Target, the tetratricopeptide repeat domain-containing protein of Candidatus Nitrosotalea okcheonensis: MRLEQEFIKLNENTVELLSNKGSILAEKYGKISEALVCYNNALEINPDYVNALIGKGSCLATFGETKTAILFYNEALKIDPRNVDALIGKG

Starting nanobody, numbered sequentially along its chain: QVQLVESGGGSVQAGGSLRLSCAASGVISSISIVGWFRQAPGKQREFVAAISAKSDETYYADSVKGRFTITRDNAKNTMYLQMDSLKPEDTAVYYCNAKLWRRGFYFYDYWGQGTQVTVSS

Predicted structure:
Amino acid sequence: MRLEQEFIKLNENTVELLSNKGSILAEKYGKISEALVCYNNALEINPDYVNALIGKGSCLATFGETKTAILFYNEALKIDPRNVDALIGKG
Amino acid sequence: QVQLVESGGGSVQAGGSLRLSCAASGVISSISIVGWFRQAPGKQREFVAAISAKSDETYYADSVKGRFTITRDNAKNTMYLQMDSLKPEDTAVYYCNAKLWRRGFYFYDYWGQGTQVTVSS
């Protein structure tokens, strides 16, 4: 039980770290391809992590992959229906 | 509050070249990505090329790779699209695009008014 809880906590921290790294790479450093890798790695651990779904959608939209980007924004909205960033990304 | 002004469109024979320019003004410090989309009559707007304002990484649609080159001149806040080996299929209105990112996410687009490119057989 305690070891299992430690692995769950570690995974949650890792997902957040990967998603935050992706966001910094994209916004601060303009490295969209590297950001996409970070978001993908976060989603491999937690496929429902809202910020990584939105981040991936934003990267794909930058590459003109608009239909695929909308799929990820919609997945984020299923989890958090009032997410403003996902709604803006679809618009 | 970003304004984008395109120039350089026109008519050219197949195999020819054109160079598009997009000058950005206003509150431009938050722009992360600038690029080009195009729309032919009766078709959906499609991605052409983009360049990161901060890393100079470039991205191209498969249909234009090897023929088009996107560059930036940071001193002039201007982006260029060199279009070589033009084909009739490249005929479209070309739109300059700027993406603002906030909190690590795409937040908003700004668009130019478009410039017509016509490629004759």
């Amino acid at each position: 039980m305690r070891l299992e809880q430690e692995f769950i906590k570690l995974n949650e921290n890792t997902v957040e770290l990967l998603s935050n790294k992706g966001s910094i790479l994209a916004e601060k450093y303009g490295k969209i391809s590297e950001a996409l890798v970070c978001y993908n790695n976060a989603l491999e651990i937690n496929p429902d992590y809202v910020n990584a779904l939105i981040g991936k959608g934003s990267c794909l939209a930058t590459f003109g992959e608009t239909k695929t980007a909308i799929l990820f924004y919609n997945e984020a909205l299923k989890i958090d229906p009032r997410n403003v960033d996902a709604l803006i990304g679809k618009g | 509050q970003v304004q984008l002004v395109e120039s350089g469109g026109g008519s050219v024979q197949a195999g020819g070249s054109l160079r598009l320019s997009c000058a950005a003004s206003g509150v431009i410090s938050s722009i992360s990505i600038v690029g080009w989309f195009r729309q032919a009559p009766g078709k959906q707007r499609e991605f052409v090329a983009a360049i990161s304002a901060k890393s100079d990484e470039t991205y191209y649609a498969d249909s234009v790779k090897g023929r088009f080159t996107i560059t930036r001149d940071n001193a002039k806040n201007t982006m260029y699209l060199q279009m070589d080996s033009l084909k009739p299929e490249d005929t479209a209105v070309y739109y300059c695009n700027a993406k603002l990112w906030r909190r690590g996410f795409y937040f908003y687009d700004y668009w130019g008014q478009g410039t017509q490119v016509t490629v004759s057989s």

All structures here are computed, so every effect on binding is a prediction rather than a measurement.

## Round 1: Y59L, R102S

Under Y59L and R102S, interaction with the target is predicted to be disfavoured. In the starting design, which remains the incumbent, CDR2's Y59 hydrogen-bonds to the target's I32 backbone and rests against I32 and F63, while CDR3's R102 only grazes target E27. The variant cannot be placed reliably.

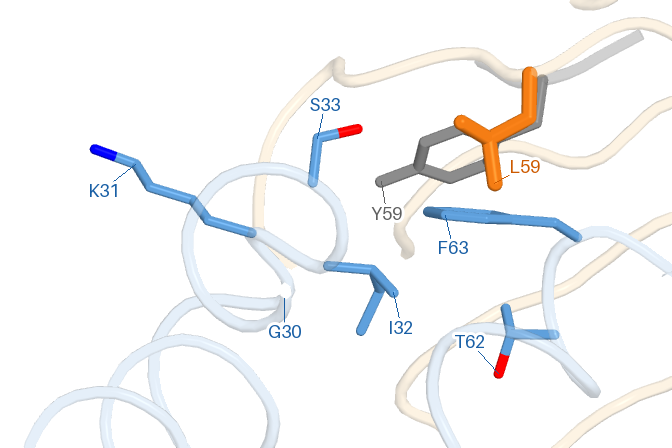
Y59L near target I32 and F63, with the old side chain gray, the new one orange and target residues blue. Throughout, dashed lines are the polar contacts of just the one model drawn; the description keeps to bonds found in a majority of the models.

## Round 2: K99L, F107W

With K99L and F107W, the modelled binder holds the target far less firmly. These CDR3 positions originally lean on target T62 and I88, respectively. No dependable complex emerges, leaving the lost lysine and the larger ring both suspect.

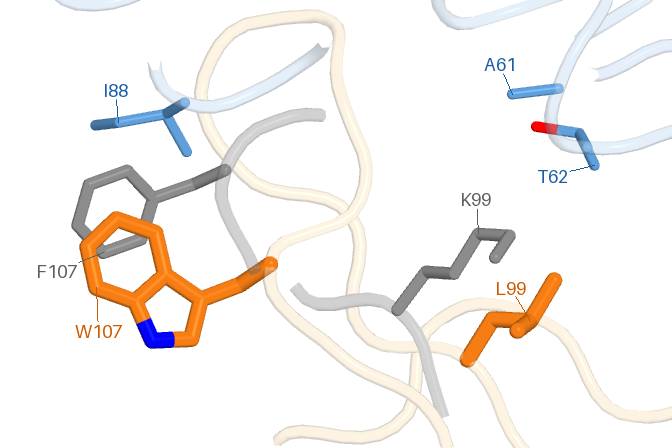
K99L and F107W beside target A61, T62 and I88.

## Round 3: S32Y, G104D

S32Y with G104D: a much worse predicted binder. CDR1's S32 brushes target A26 and E27, and the backbone of CDR3's G104 hydrogen-bonds to target E27 and Y39. Aspartate might crowd this spot or repel target E27, but the variant's placement is uncertain.

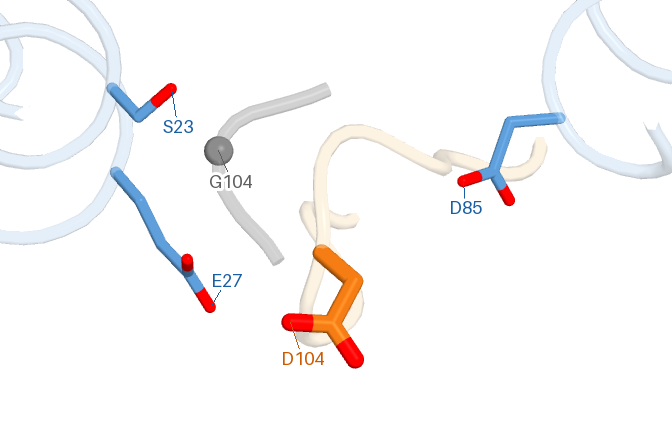
G104D laid onto the earlier pose, near target S23, E27 and D85.

## Round 4: Y59L

The Y59L substitution alone sharply hurts predicted binding and leaves no reliable pose. Leucine lacks tyrosine's hydroxyl and ring, which probably anchor CDR2 on target I32 and F63. The contacts do not explain the milder loss alongside R102S.

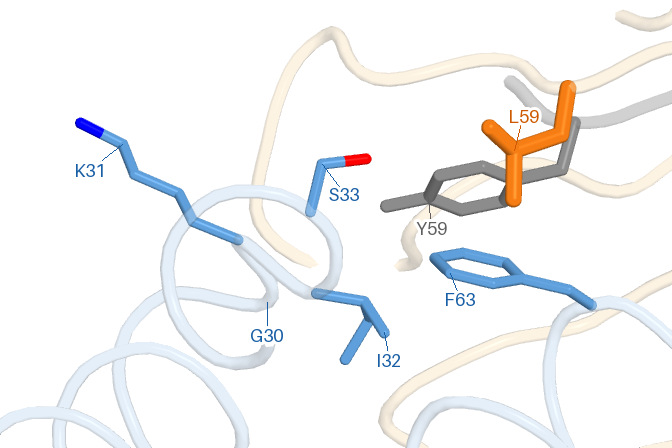
Y59L beside target I32, S33 and F63.

## Round 5: W101F, F107A

For W101F with F107A, the predicted direction of binding is upward, and both enter the incumbent. In CDR3, W101 covers target A26, E27, I32, S58 and C59; phenylalanine retains A26 and E27, while alanine at 107 scarcely reaches target I88. Binder R103 and Y106 gain packing against target D85 and A61, respectively, so the smaller pair may let the loop settle differently.

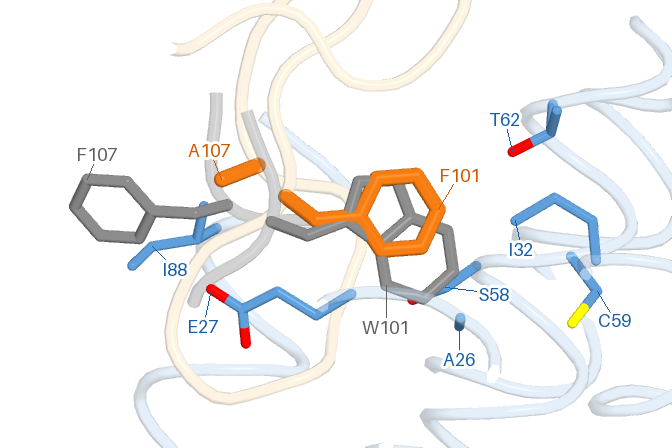
W101F and F107A with target A26, E27, I32 and I88.

## Round 6: F101L, G104S

The F101L, G104S variant is expected to lose much of its affinity. The incumbent's F101 lies against target A26 and E27, and its G104 backbone bonds to that same glutamate. Without a trustworthy new pose, either ring loss or crowding could be responsible.

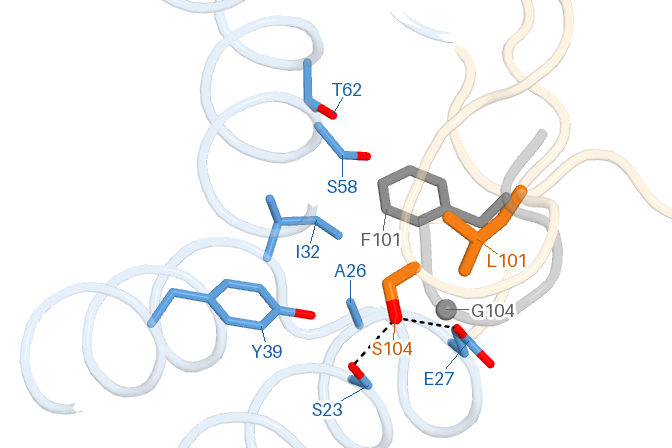
F101L and G104S near target A26, E27 and Y39.

## Round 7: S52T, G104W

Under S52T and G104W, the computed interaction is strongly disfavoured, with no clear binding arrangement. CDR2's S52 normally hydrogen-bonds to the target's G30 backbone, and binder G104 to target E27. Both substitutions add bulk where a close approach seems necessary.

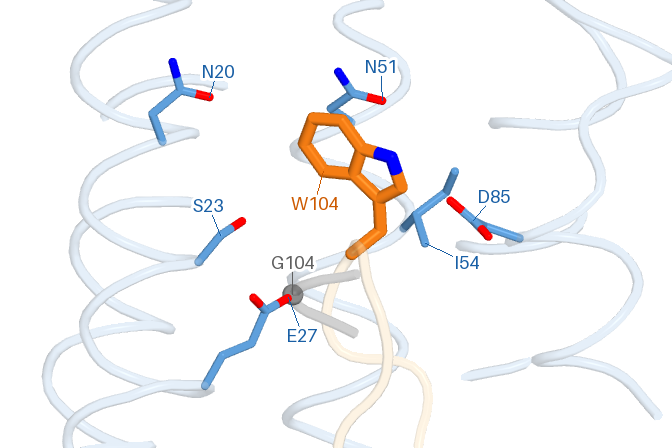
G104W among target S23, E27, N51 and I54.

## Round 8: R103N, F105R

With R103N and F105R in CDR3, the binder is predicted to hold the target less firmly. Position 103 loses its salt bridge to target D85. Position 105, previously packed against target N51, I54, G55 and D85, takes over that bridge and hydrogen-bonds to N51, G55 and S58. These gains may not offset losses that include backbone-directed hydrogen bonds from binder K54 and S55.

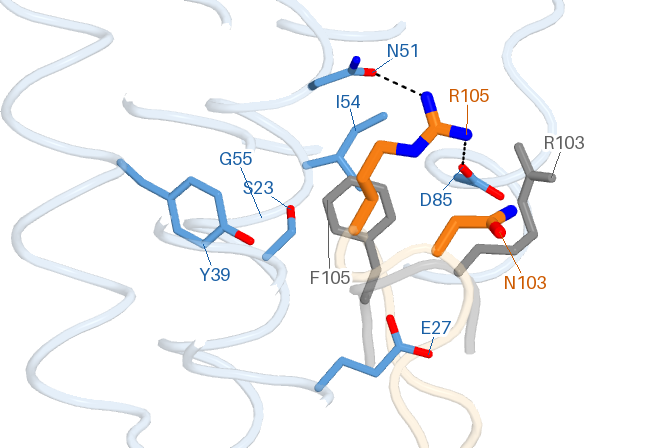
R103N and F105R near target E27, N51 and D85.

## Round 9: S55N, R103Y

S55N with R103Y: a far poorer binder in the model. CDR2's S55 loses its hydrogen bond to the target's G30 backbone, and binder R103 its salt bridge to target D85. Both replacements merely skim the surface, apparently supplying little in return.

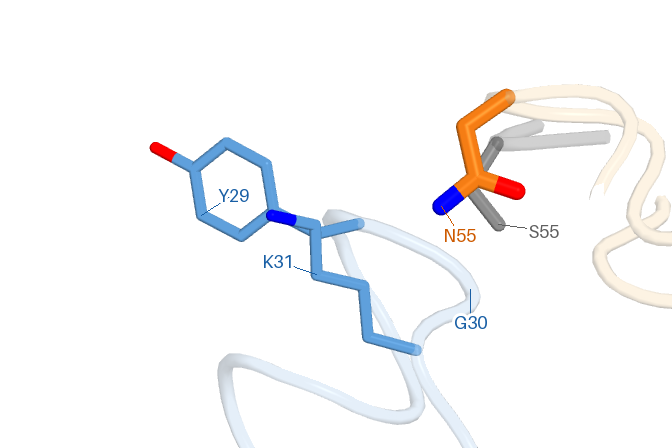
S55N beside target Y29, G30 and K31.

## Round 10: I33Y

The I33Y substitution hurts predicted binding. In CDR1, tyrosine preserves isoleucine's packing against target I32 and T62 and also reaches G30. The contacts offer no clear reason for the decline.

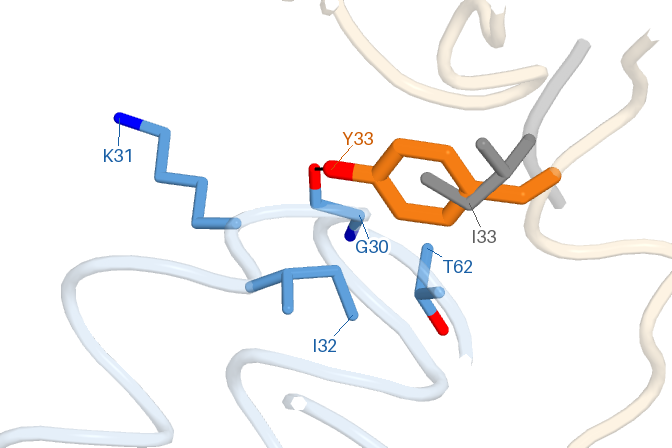
I33Y with target G30, I32 and T62.

## Round 11: F105G

For F105G, predicted binding moves upward, making this the incumbent. The ring's packing against target N51, I54, G55 and D85 gives way to a hydrogen bond from the glycine backbone to target S58. Binder S32 gains a bond to the target's A26 backbone, while binder K54 and S55 lose theirs to target E27 and G30. Glycine's small size and flexibility may let the loops reseat.

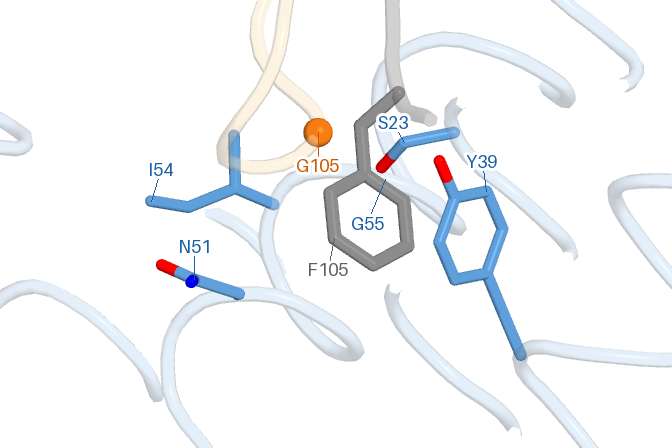
F105G, with the old binder laid onto the new pose, near target N51, I54 and G55.

## Round 12: I33T, K99H

The I33T, K99H variant is predicted to suffer a large loss of affinity and has no dependable pose. Both original side chains press against target T62. Polar threonine and a rigid imidazole may cover it less well than the aliphatic chains they replace.

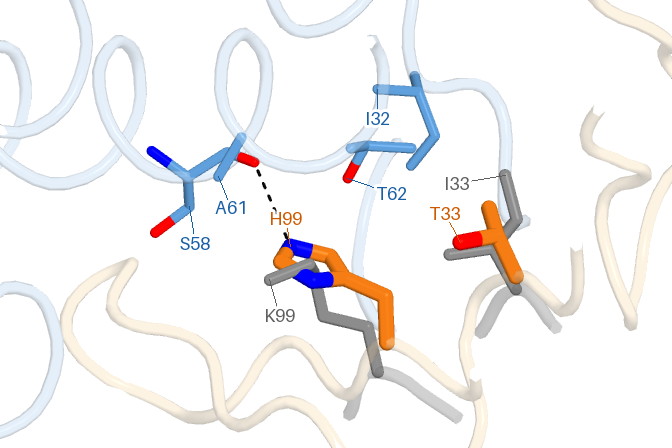
I33T and K99H around target I32, A61 and T62.

## Round 13: G104A, A107V

Under G104A and A107V, the modelled interaction is heavily disfavoured. Position 104 still only brushes target S23, N51 and I54, now also G55, while valine turns a glancing contact with target S58 into packing. Binder S32 loses its bond to target A26, suggesting that even modest CDR3 bulk shifts the fit.

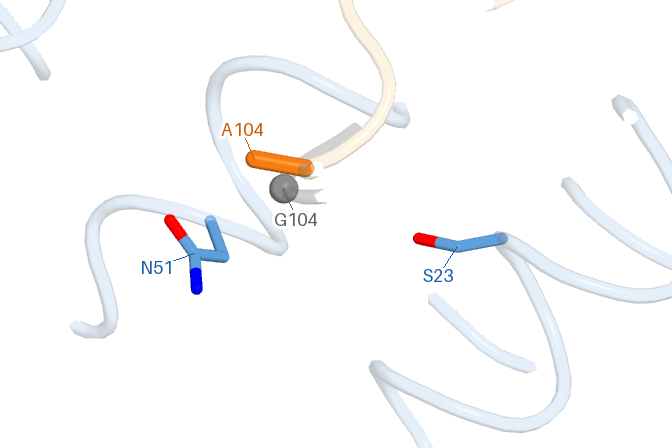
G104A near target S23 and N51.

## Round 14: K54R, E57D

With K54R and E57D in CDR2, the binder is expected to hold the target more firmly, and both join the incumbent. Position 54 trades packing along target K28, Y29 and G30 for a hydrogen bond to the K28 backbone. Position 57 remains near the like-charged target E34 but gains a salt bridge to K31. Better polar pairing plausibly helps, though neither substitution is tested alone.

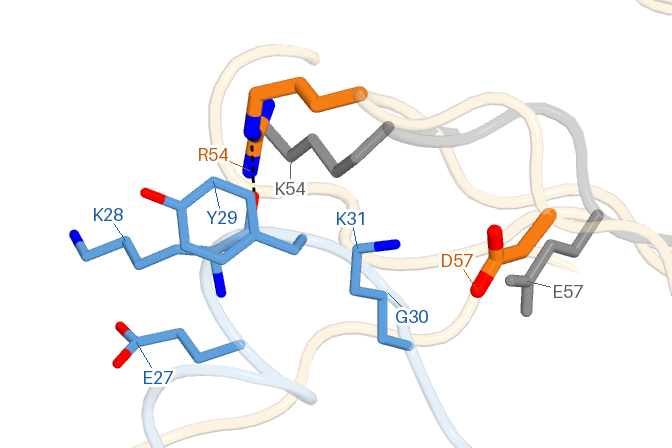
K54R and E57D along target K28, Y29, G30 and K31.

## Round 15: D109M

D109M: a much weaker binder by prediction. CDR3's D109 has no persistent target contact, whereas methionine reaches target A61. Meanwhile, binder S55 loses packing against target K31, and binder Y59 its bond to the target's S33 backbone, so the new contact may come at CDR2's expense.

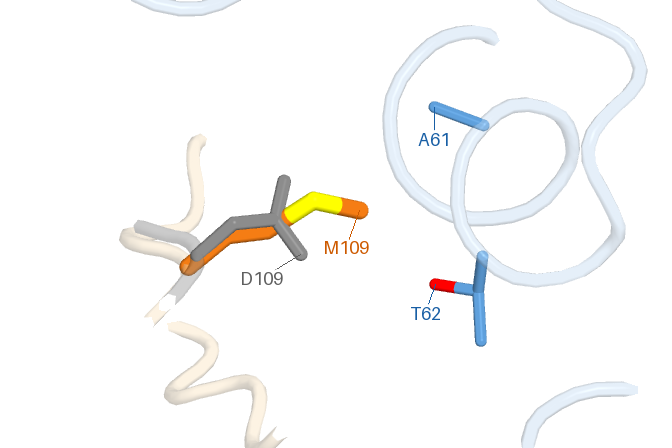
D109M beside target A61 and T62.

## Round 16: S52A, D109M

Combining S52A and D109M severely hurts computed binding and leaves the pose unresolved. Alanine lacks the hydroxyl that bonds to the target's G30 backbone. However, D109M is already damaging alone, so the cost of S52A is unclear.

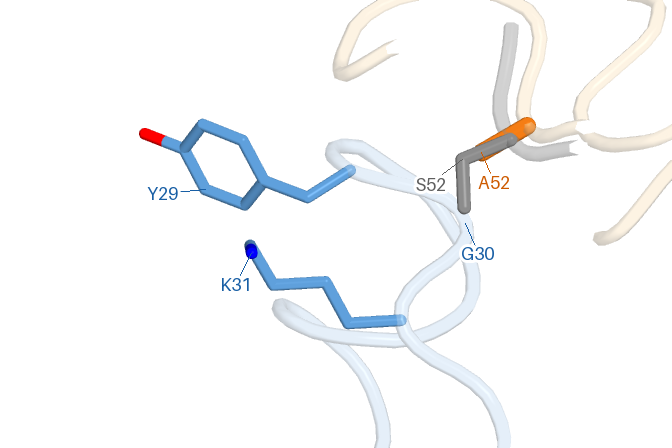
S52A near target Y29, G30 and K31.

## Round 17: L100S

For L100S, predicted binding shows essentially no movement, and the incumbent keeps leucine. Neither residue makes lasting contact with the target from this CDR3 position, which probably explains the tolerance.

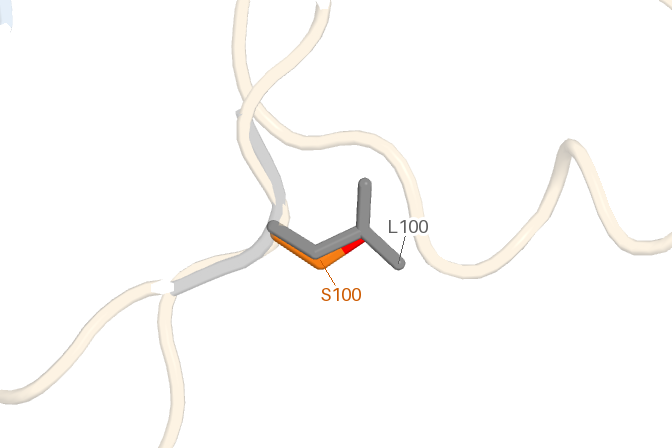
L100S, with no target residue close enough to draw.

## Round 18: S32M

The S32M variant is expected to lose a great deal of affinity. Serine now hydrogen-bonds to the target's E27 backbone; methionine cannot replace that bond and spreads over target E27, K28 and G30. It may displace CDR2, since binder R54 and S55 lose hydrogen bonds and D57 loses its salt bridge.

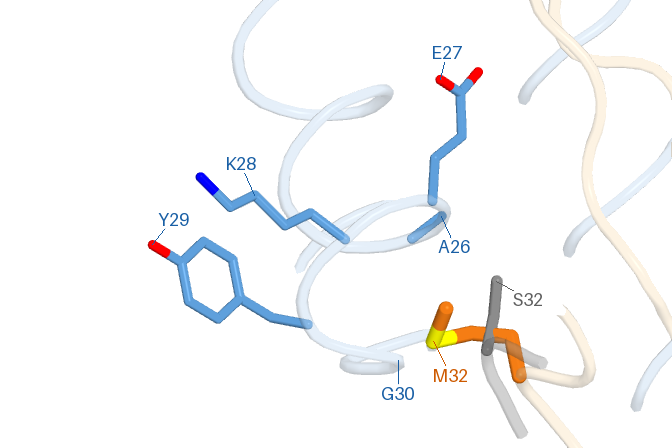
S32M against target E27, K28 and G30.

## Round 19: Y59M, A107T

Under Y59M and A107T, interaction is predicted to be strongly disfavoured, with no convincing pose. Binder Y59 bonds to the target's I32 and S33 backbones and lies against I32 and F63, while binder A107 hardly meets target S58. Losing tyrosine is the likelier cause, given Y59L, but threonine may contribute.

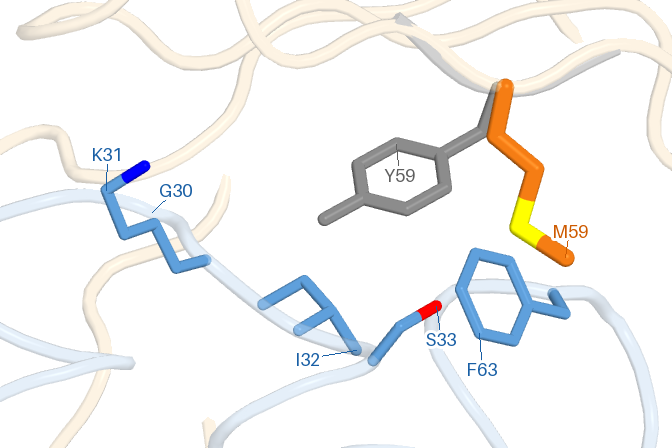
Y59M laid onto the earlier pose, near target I32, S33 and F63.

## What the predictions favour

The best design carries K54R, E57D, W101F, F105G and F107A. Its predicted binding is far better than the starting design's, with moderate confidence in the interface.

Final sequence: QVQLVESGGGSVQAGGSLRLSCAASGVISSISIVGWFRQAPGKQREFVAAISARSDDTYYADSVKGRFTITRDNAKNTMYLQMDSLKPEDTAVYYCNAKLFRRGGYAYDYWGQGTQVTVSS

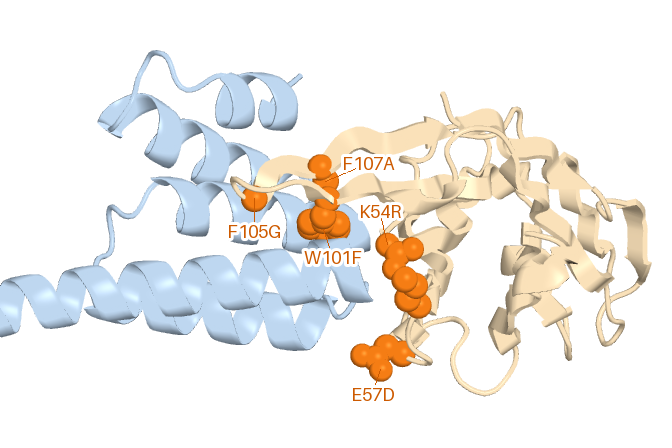
The final complex, with the target pale blue, the binder pale orange and side chains that differ from the start as orange spheres.

Along the target's E27 to S33 stretch, the predictions favour side chains that hydrogen-bond to backbone: binder S32, S52, R54, S55 and Y59. Binder D57 adds a charge partner for target K31, and the Y59 ring covers target I32 and F63.

The favoured packing puts binder I33 and K99 against target T62, framework F37 and F47 against target G64 and F63, and F101 between the target helices bearing A26 and S58. Further along CDR3, small residues at 104, 105 and 107 appear to suit the fit, with binder Y106 and Y108 meeting target D85 and I88.

The predictions argue against replacing Y59 or adding bulk at binder positions 32, 33 and 109, where extra packing accompanies weaker modelled binding. Every replacement of G104 also fares poorly, although each comes with a second substitution.